Side-chain substitutions in a nanobody against Dictyostelium discoideum stalk-specific protein B

The target, stalk-specific protein B or possibly one domain of it, had the sequence: SFPYQCGPYSCQFGQVCRIDNGVSNCIPINDCHEVSLSTKVVGTWVDGSRGNKRFTQYDITITNNLNTNIKQIYIATDYTLRLRDHSNNSIWNVNLLPNGILTLPSYQPSINAHASFTFGLIIEGTQPANLNVLSVSF

The starting nanobody had the sequence: EVQLVESGGGLVQPGGSLTLSCAASGSTSSILLMAWYRQAPGKKRELVAGILNFGYTQYADSVKGRFTISRDNAKNSVYLQMNSLRAEDTAVYYCAVVHEYDKEKVHWGQGTLVTVSS

Modelled complex:
Amino acid sequence: SFPYQCGPYSCQFGQVCRIDNGVSNCIPINDCHEVSLSTKVVGTWVDGSRGNKRFTQYDITITNNLNTNIKQIYIATDYTLRLRDHSNNSIWNVNLLPNGILTLPSYQPSINAHASFTFGLIIEGTQPANLNVLSVSF
Amino acid sequence: EVQLVESGGGLVQPGGSLTLSCAASGSTSSILLMAWYRQAPGKKRELVAGILNFGYTQYADSVKGRFTISRDNAKNSVYLQMNSLRAEDTAVYYCAVVHEYDKEKVHWGQGTLVTVSS
């Protein structure tokens, strides 16, 4: 929910909680150049065993534009994350917390400077899910 | 291993209030998510409210404006203030914890019963 606490600040809708070596600030998402998300359609198909529903596979890439490691990133989801199911065959290489927040899996403790990290998901339909960076720390 | 001790459940009339508490002990370092879920008979367990270690909160639509989650990181405790209680809030309420270092594993408390009845 917005607003939410980010150190001494209260981040509003459209803002990101940016944590630079423990120093928090709420910045507009359009000013958060430290990290970028990109989405690529991998494929789409109709699944007869699931009521002839259409599914689309996406690769989601997190890119670290900094000269230092990203230590944590949290990404909000909403009702548009219409996962085929919650199995590792439908969402992988990312943790979906039980409250609907995406974050790096435990085996990926950071994203190295100028590196990228890609996870995958399969959702019903052809509309991409809304994914919004909530917080990034470095 | 983390241990979760829930308290504060009980019988309350419609329109009343309750505060649920959950204290974590044992493996309490790096607690990322503390949350409350509920399960009514014959229904799926559902998220009621959650709070991340930096203060981001989430609420189920059905409780928004009536319930408030808060967290005391020093005490490793999470609280749910439930106001304007309704019959449909009757359920077993469960505390849940997720650690930063093992984000795939959800730790559950034993549950505390909340009954809203006239």

The site combined target strand residues, including Tyr4, Tyr74 and Ile101, with loop residues such as Pro98, Asn99 and Ser106. The binder's second loop, CDR2, covered Tyr4, Tyr74 and Ile101, CDR1 lay near Leu97 and Pro98, and CDR3 reached Asn95 and Ser106. Numbering is sequential along each chain and follows no antibody scheme. All structures and binding effects here were computed, and experiments would be needed to confirm them.

The predicted consequence of Phe54→Leu with Lys103→Gln was much weaker binding than at the start. Binder Phe54 had rested against target Tyr4, Tyr74 and Ser135, while binder Lys103 had hydrogen-bonded to Leu104 and Ser106. The variant could not be placed reliably, so neither substitution could be blamed separately, and both were dropped.

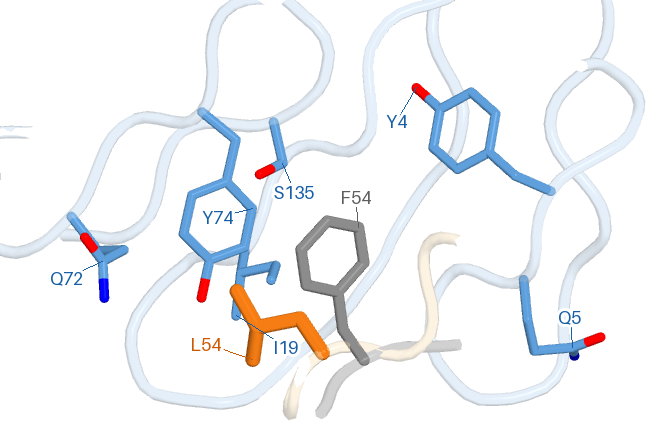
Phe54→Leu is shown near target Tyr4, Tyr74 and Ser135, with the old side chain gray, the new one orange and target residues blue. The close-ups each come from a single predicted structure, whose polar contacts are dashed; some don't hold up in repeat predictions, and the text doesn't count them.

For Gln58→Asn, the computed change in binding was an increase. The shorter amide kept its packing and one hydrogen bond with target Asn99, but lost the bond to that residue's backbone and the contact with Ile101. Binder Tyr37 gained packing against target Pro98, so the shorter side chain may have let the framework settle closer. This became the best design so far.

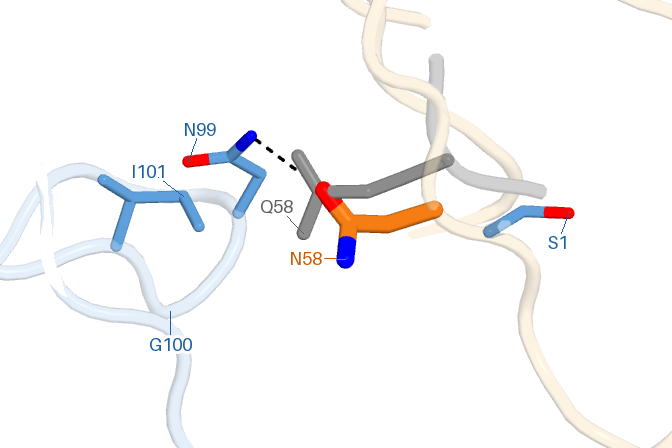
Gln58→Asn is shown beside target Asn99 and Ile101.

Next to the best design so far, the variant with Leu33→Phe and Phe54→Asp was predicted to bind about equally well. Binder Phe33 touched target Pro98 and Asn99 as leucine had. Asp54 stayed against target Tyr4 and Tyr74 and added hydrogen bonds to Tyr4 and Ser135, but binder Tyr37 lost its hold on Pro98. Gains and losses perhaps cancelled, and neither substitution was kept.

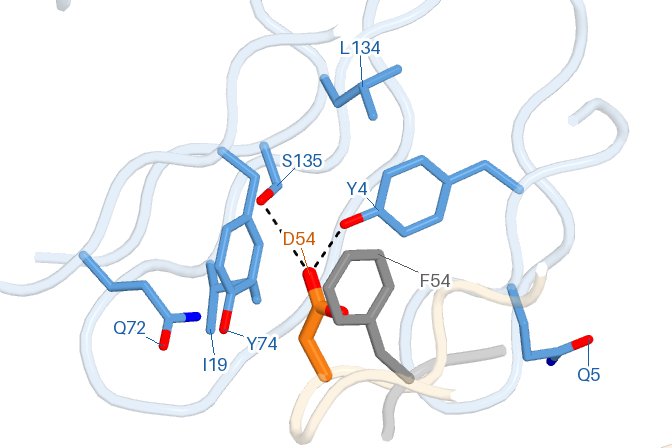
Phe54→Asp is shown among target Tyr4, Tyr74 and Ser135.

After Tyr56→Asn with Asn58→Gln, modelled binding moved sharply downward, and the pair was discarded. Binder Tyr56 had packed against target Ser1, Tyr4, Ile101 and Leu134, a spread that a small amide could hardly cover. No dependable arrangement emerged, and undoing the earlier improvement at position 58 may also have contributed.

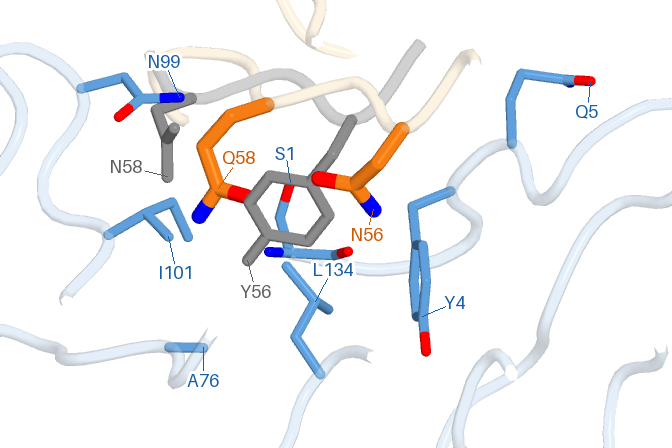
Tyr56→Asn and Asn58→Gln are shown near target Tyr4, Asn99, Ile101 and Leu134.

Tyr56→Ser alone resulted in greatly weakened predicted binding and was rejected. Again the complex was uncertain, but this time position 56 was isolated. Serine retained a hydroxyl, which suggested that the ring mattered, both for covering nonpolar surface and for reaching the backbone of target Ser1.

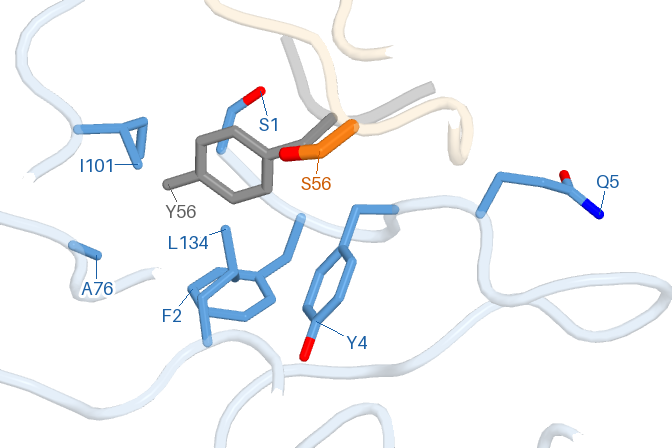
Tyr56→Ser is shown with target Ser1, Tyr4, Ile101 and Leu134.

For Thr57→Ser with Glu104→His, essentially no change in binding was computed. Binder residue 57 lost its backbone hydrogen bond to target Ser1, and His104 only grazed target Asn95, whereas glutamate had bonded to Asn95 and Ser106. These bonds seemed dispensable, although a new one from binder Asn58 to the target Asn99 backbone may have compensated. The variant was not carried forward.

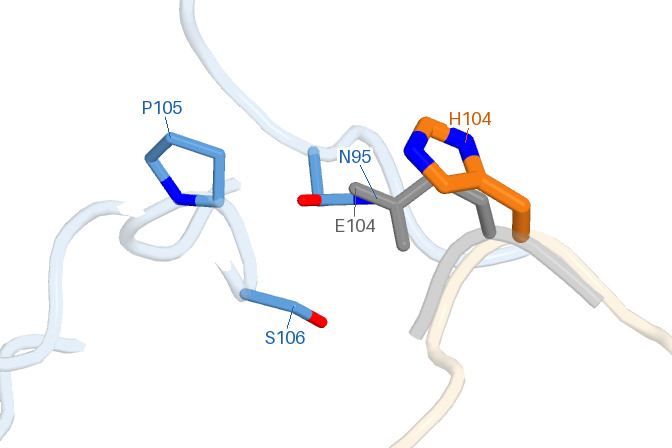
Glu104→His is shown beside target Asn95, Pro105 and Ser106.

Compared with the best design so far, the variant with Lys103→Pro and Glu104→Phe was expected to bind far worse and was dropped. Both original binder residues had engaged target Asn95 and Ser106. Proline's rigid backbone next to a bulky ring might have distorted CDR3, but there was no trustworthy structure to show it.

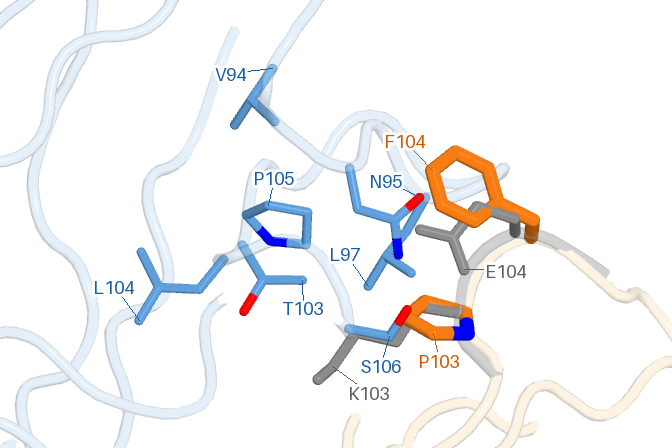
Lys103→Pro and Glu104→Phe are shown near target Asn95, Thr103 and Ser106.

According to the model, binding after Leu52→Phe with Glu100→Asp moved neither clearly up nor down. Binder Phe52 added target Tyr74, Leu97 and Asn99 to the existing Ile101 contact, while the shorter Asp100 lost the hydrogen bond to target Gln72. Binder Leu32 also withdrew from Tyr74. The wider packing brought no net benefit in this pairing, which was set aside.

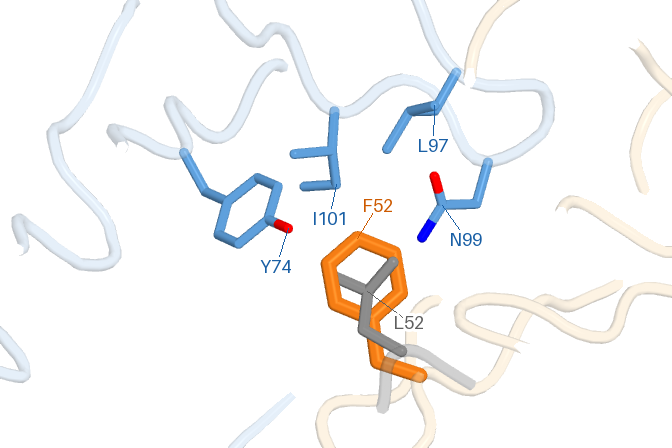
Leu52→Phe is shown among target Tyr74, Leu97, Asn99 and Ile101.

The predicted consequence of Asn53→Asp with Lys105→Glu was greatly strengthened binding. Neither binder position had touched the target consistently. Asp53 now hydrogen-bonded to target Tyr74, whose hydroxyl is a good partner for a carboxylate, and binder Leu52 and Phe54 gained packing against target Tyr74 and Cys17, respectively. Glu105 still made no lasting contact, though its reversed charge could have mattered, so the credit belonged to the pair. Both were carried forward.

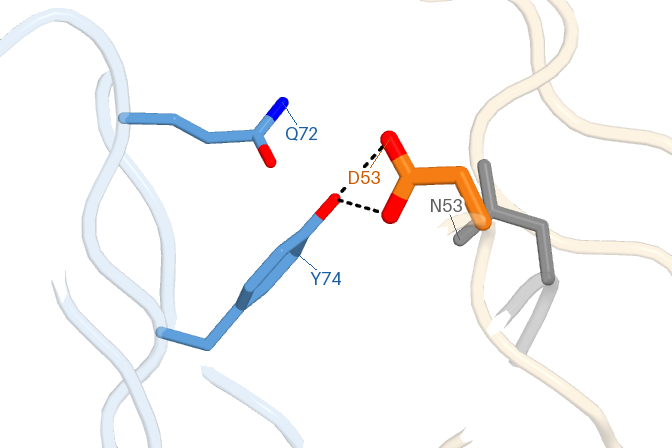
Asn53→Asp is shown beside target Gln72 and Tyr74.

For Phe54→Tyr with Tyr59→Leu, the computed change in binding was negligible. Binder Tyr54 kept the ring's contacts with target Tyr4, Cys17, Ile19, Tyr74 and Ser135, losing only Leu134, and position 59 merely brushed target Ser1 either way. The site apparently accepted either ring, and the best design so far stood.

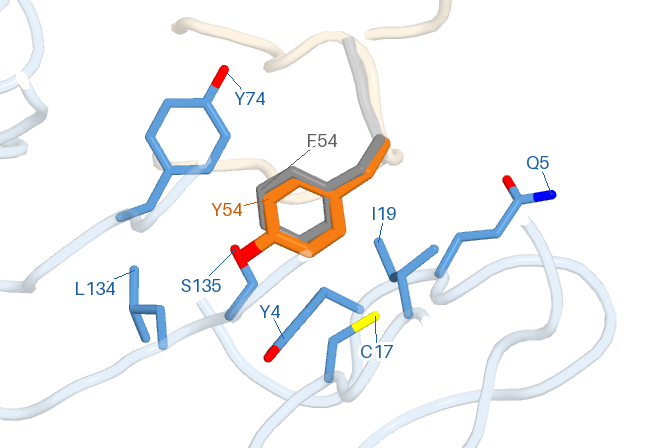
Phe54→Tyr is shown among target Tyr4, Cys17, Ile19 and Tyr74.

Next to the best design so far, the variant with Lys103→Glu and Val106→Ile was predicted to bind slightly better. Binder Glu103 stayed against target Asn95, exchanged Thr103 and Leu104 for packing against Pro105 and Ser106, and hydrogen-bonded to the Ser106 backbone. Binder Ile106, one carbon larger than valine, turned a glancing contact with target Pro98 into packing. Binder Asp53 also gained a bond to target Gln72. Either substitution could have supplied the small gain, and both were kept.

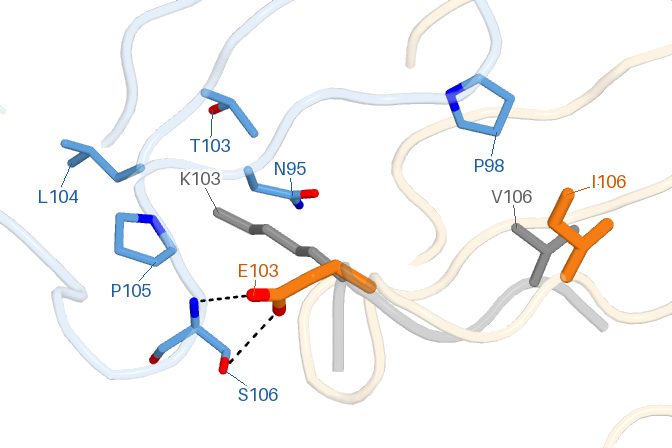
Lys103→Glu and Val106→Ile are shown near target Asn95, Pro98, Pro105 and Ser106.

After Leu33→Phe with Glu103→Pro, modelled binding moved downward, and neither was kept. Binder Phe33 again preserved leucine's contacts. Pro103 lost the contact with target Pro105 and the bond to Ser106, and binder Asp53 lost its bond to target Gln72. Proline was the likelier cause, since Phe33 had appeared in a neutral variant, but neither was tested alone.

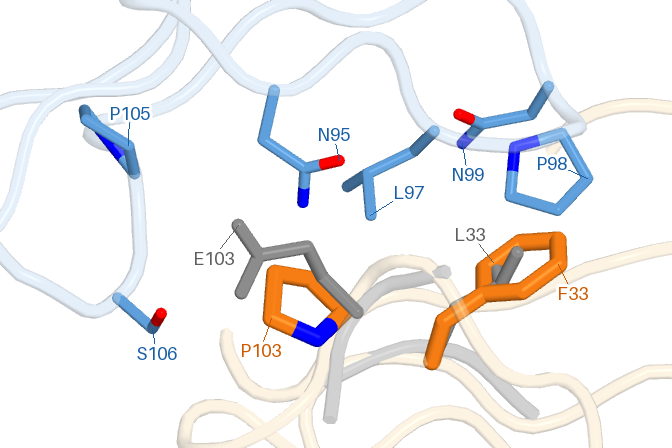
Glu103→Pro and Leu33→Phe are shown with target Asn95, Pro98, Asn99 and Ser106.

Thr57→Phe with Glu100→His resulted in much weaker predicted binding and was rejected. Binder Phe57 added contacts with target Ser1, and His100, replacing a glutamate that now hardly met the target, hydrogen-bonded to target Gln72 and Tyr74. Binder Asp53 lost its bonds to those same residues, so histidine may have displaced a better partner.

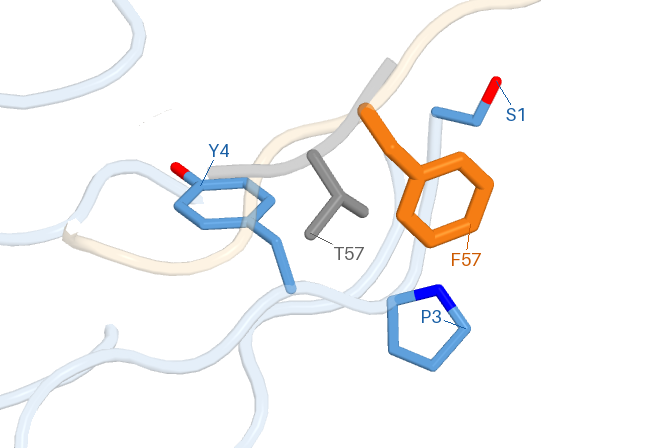
Thr57→Phe is shown beside target Ser1, Pro3 and Tyr4.

For Leu52→Phe with Phe54→Asn, the computed change in binding was a large decrease, and both were dropped. The original binder residues had together covered target Tyr4, Cys17, Tyr74, Ile101, Leu134 and Ser135, and the variant found no reliable placement. Losing the ring at 54 was a plausible cause, yet aspartate had been tolerated there earlier, so the surrounding substitutions probably mattered too.

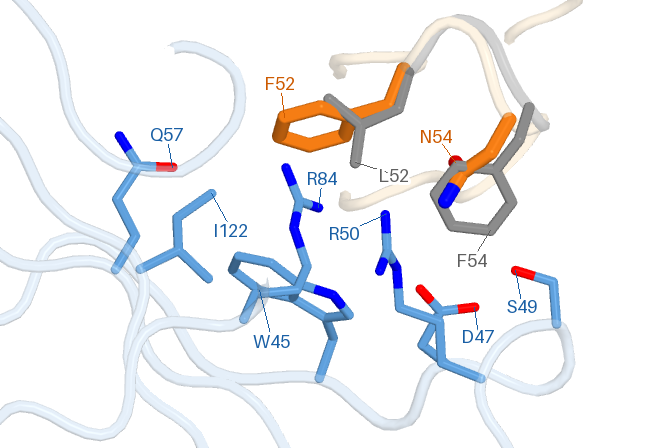
Phe54→Asn and Leu52→Phe are shown with the old binder laid onto the new pose, near target Trp45, Asp47, Arg50 and Arg84.

Compared with the best design so far, the variant with Tyr101→Asp and Glu103→Lys was expected to bind about equally well. Binder position 101 remained at the fringe, near target Ser106. The restored lysine recovered target Thr103 and Leu104 while giving up Pro105, suggesting that either charge could fit here. Neither substitution was retained.

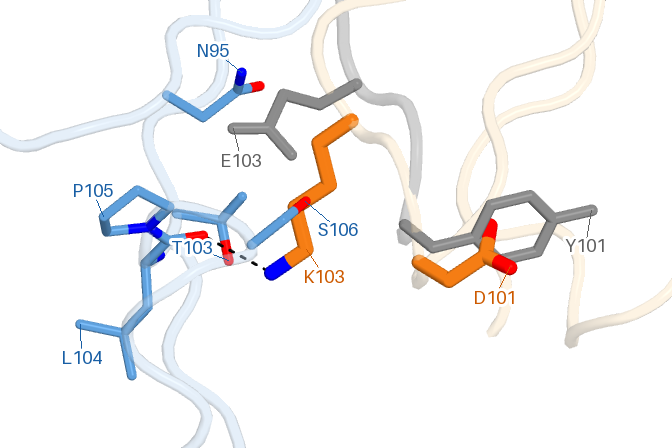
Glu103→Lys and Tyr101→Asp are shown near target Asn95, Thr103, Leu104 and Ser106.

The best design overall carried Asn53→Asp, Gln58→Asn, Lys103→Glu, Lys105→Glu and Val106→Ile. It was predicted to bind far better than the start, with a confidently modelled interface. Its sequence was: EVQLVESGGGLVQPGGSLTLSCAASGSTSSILLMAWYRQAPGKKRELVAGILDFGYTNYADSVKGRFTISRDNAKNSVYLQMNSLRAEDTAVYYCAVVHEYDEEEIHWGQGTLVTVSS

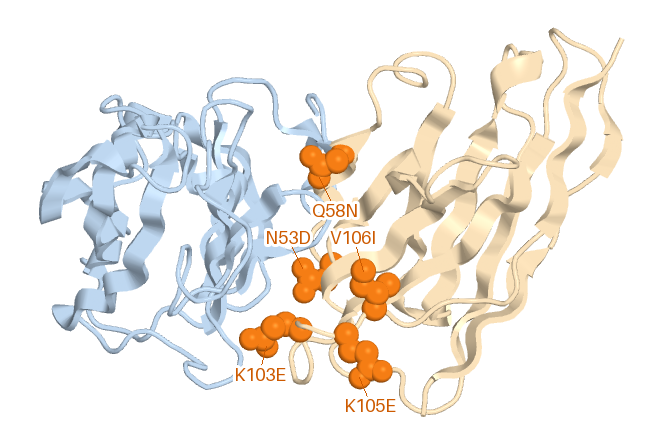
The final complex is shown with the target pale blue, the binder pale orange and the side chains that differ from the start as orange spheres.

The predictions favored an interface carried by the binder's CDR2: tyrosine at 56 over target Tyr4, Ile101 and Leu134, phenylalanine or tyrosine at 54, a hydrophobic residue at 52, and asparagine at 58 beside target Asn99. The largest gain came with aspartate at 53, facing target Tyr74, together with glutamate at 105. Hydrophobic binder residues at 33, 98 and 106 covered target Pro98, and a long side chain of either charge suited 103. The predictions argued against small polar residues at 56 and, less certainly because they came in pairs, against proline at 103, leucine or asparagine at 54, and a histidine at 100 competing for the partners of binder Asp53.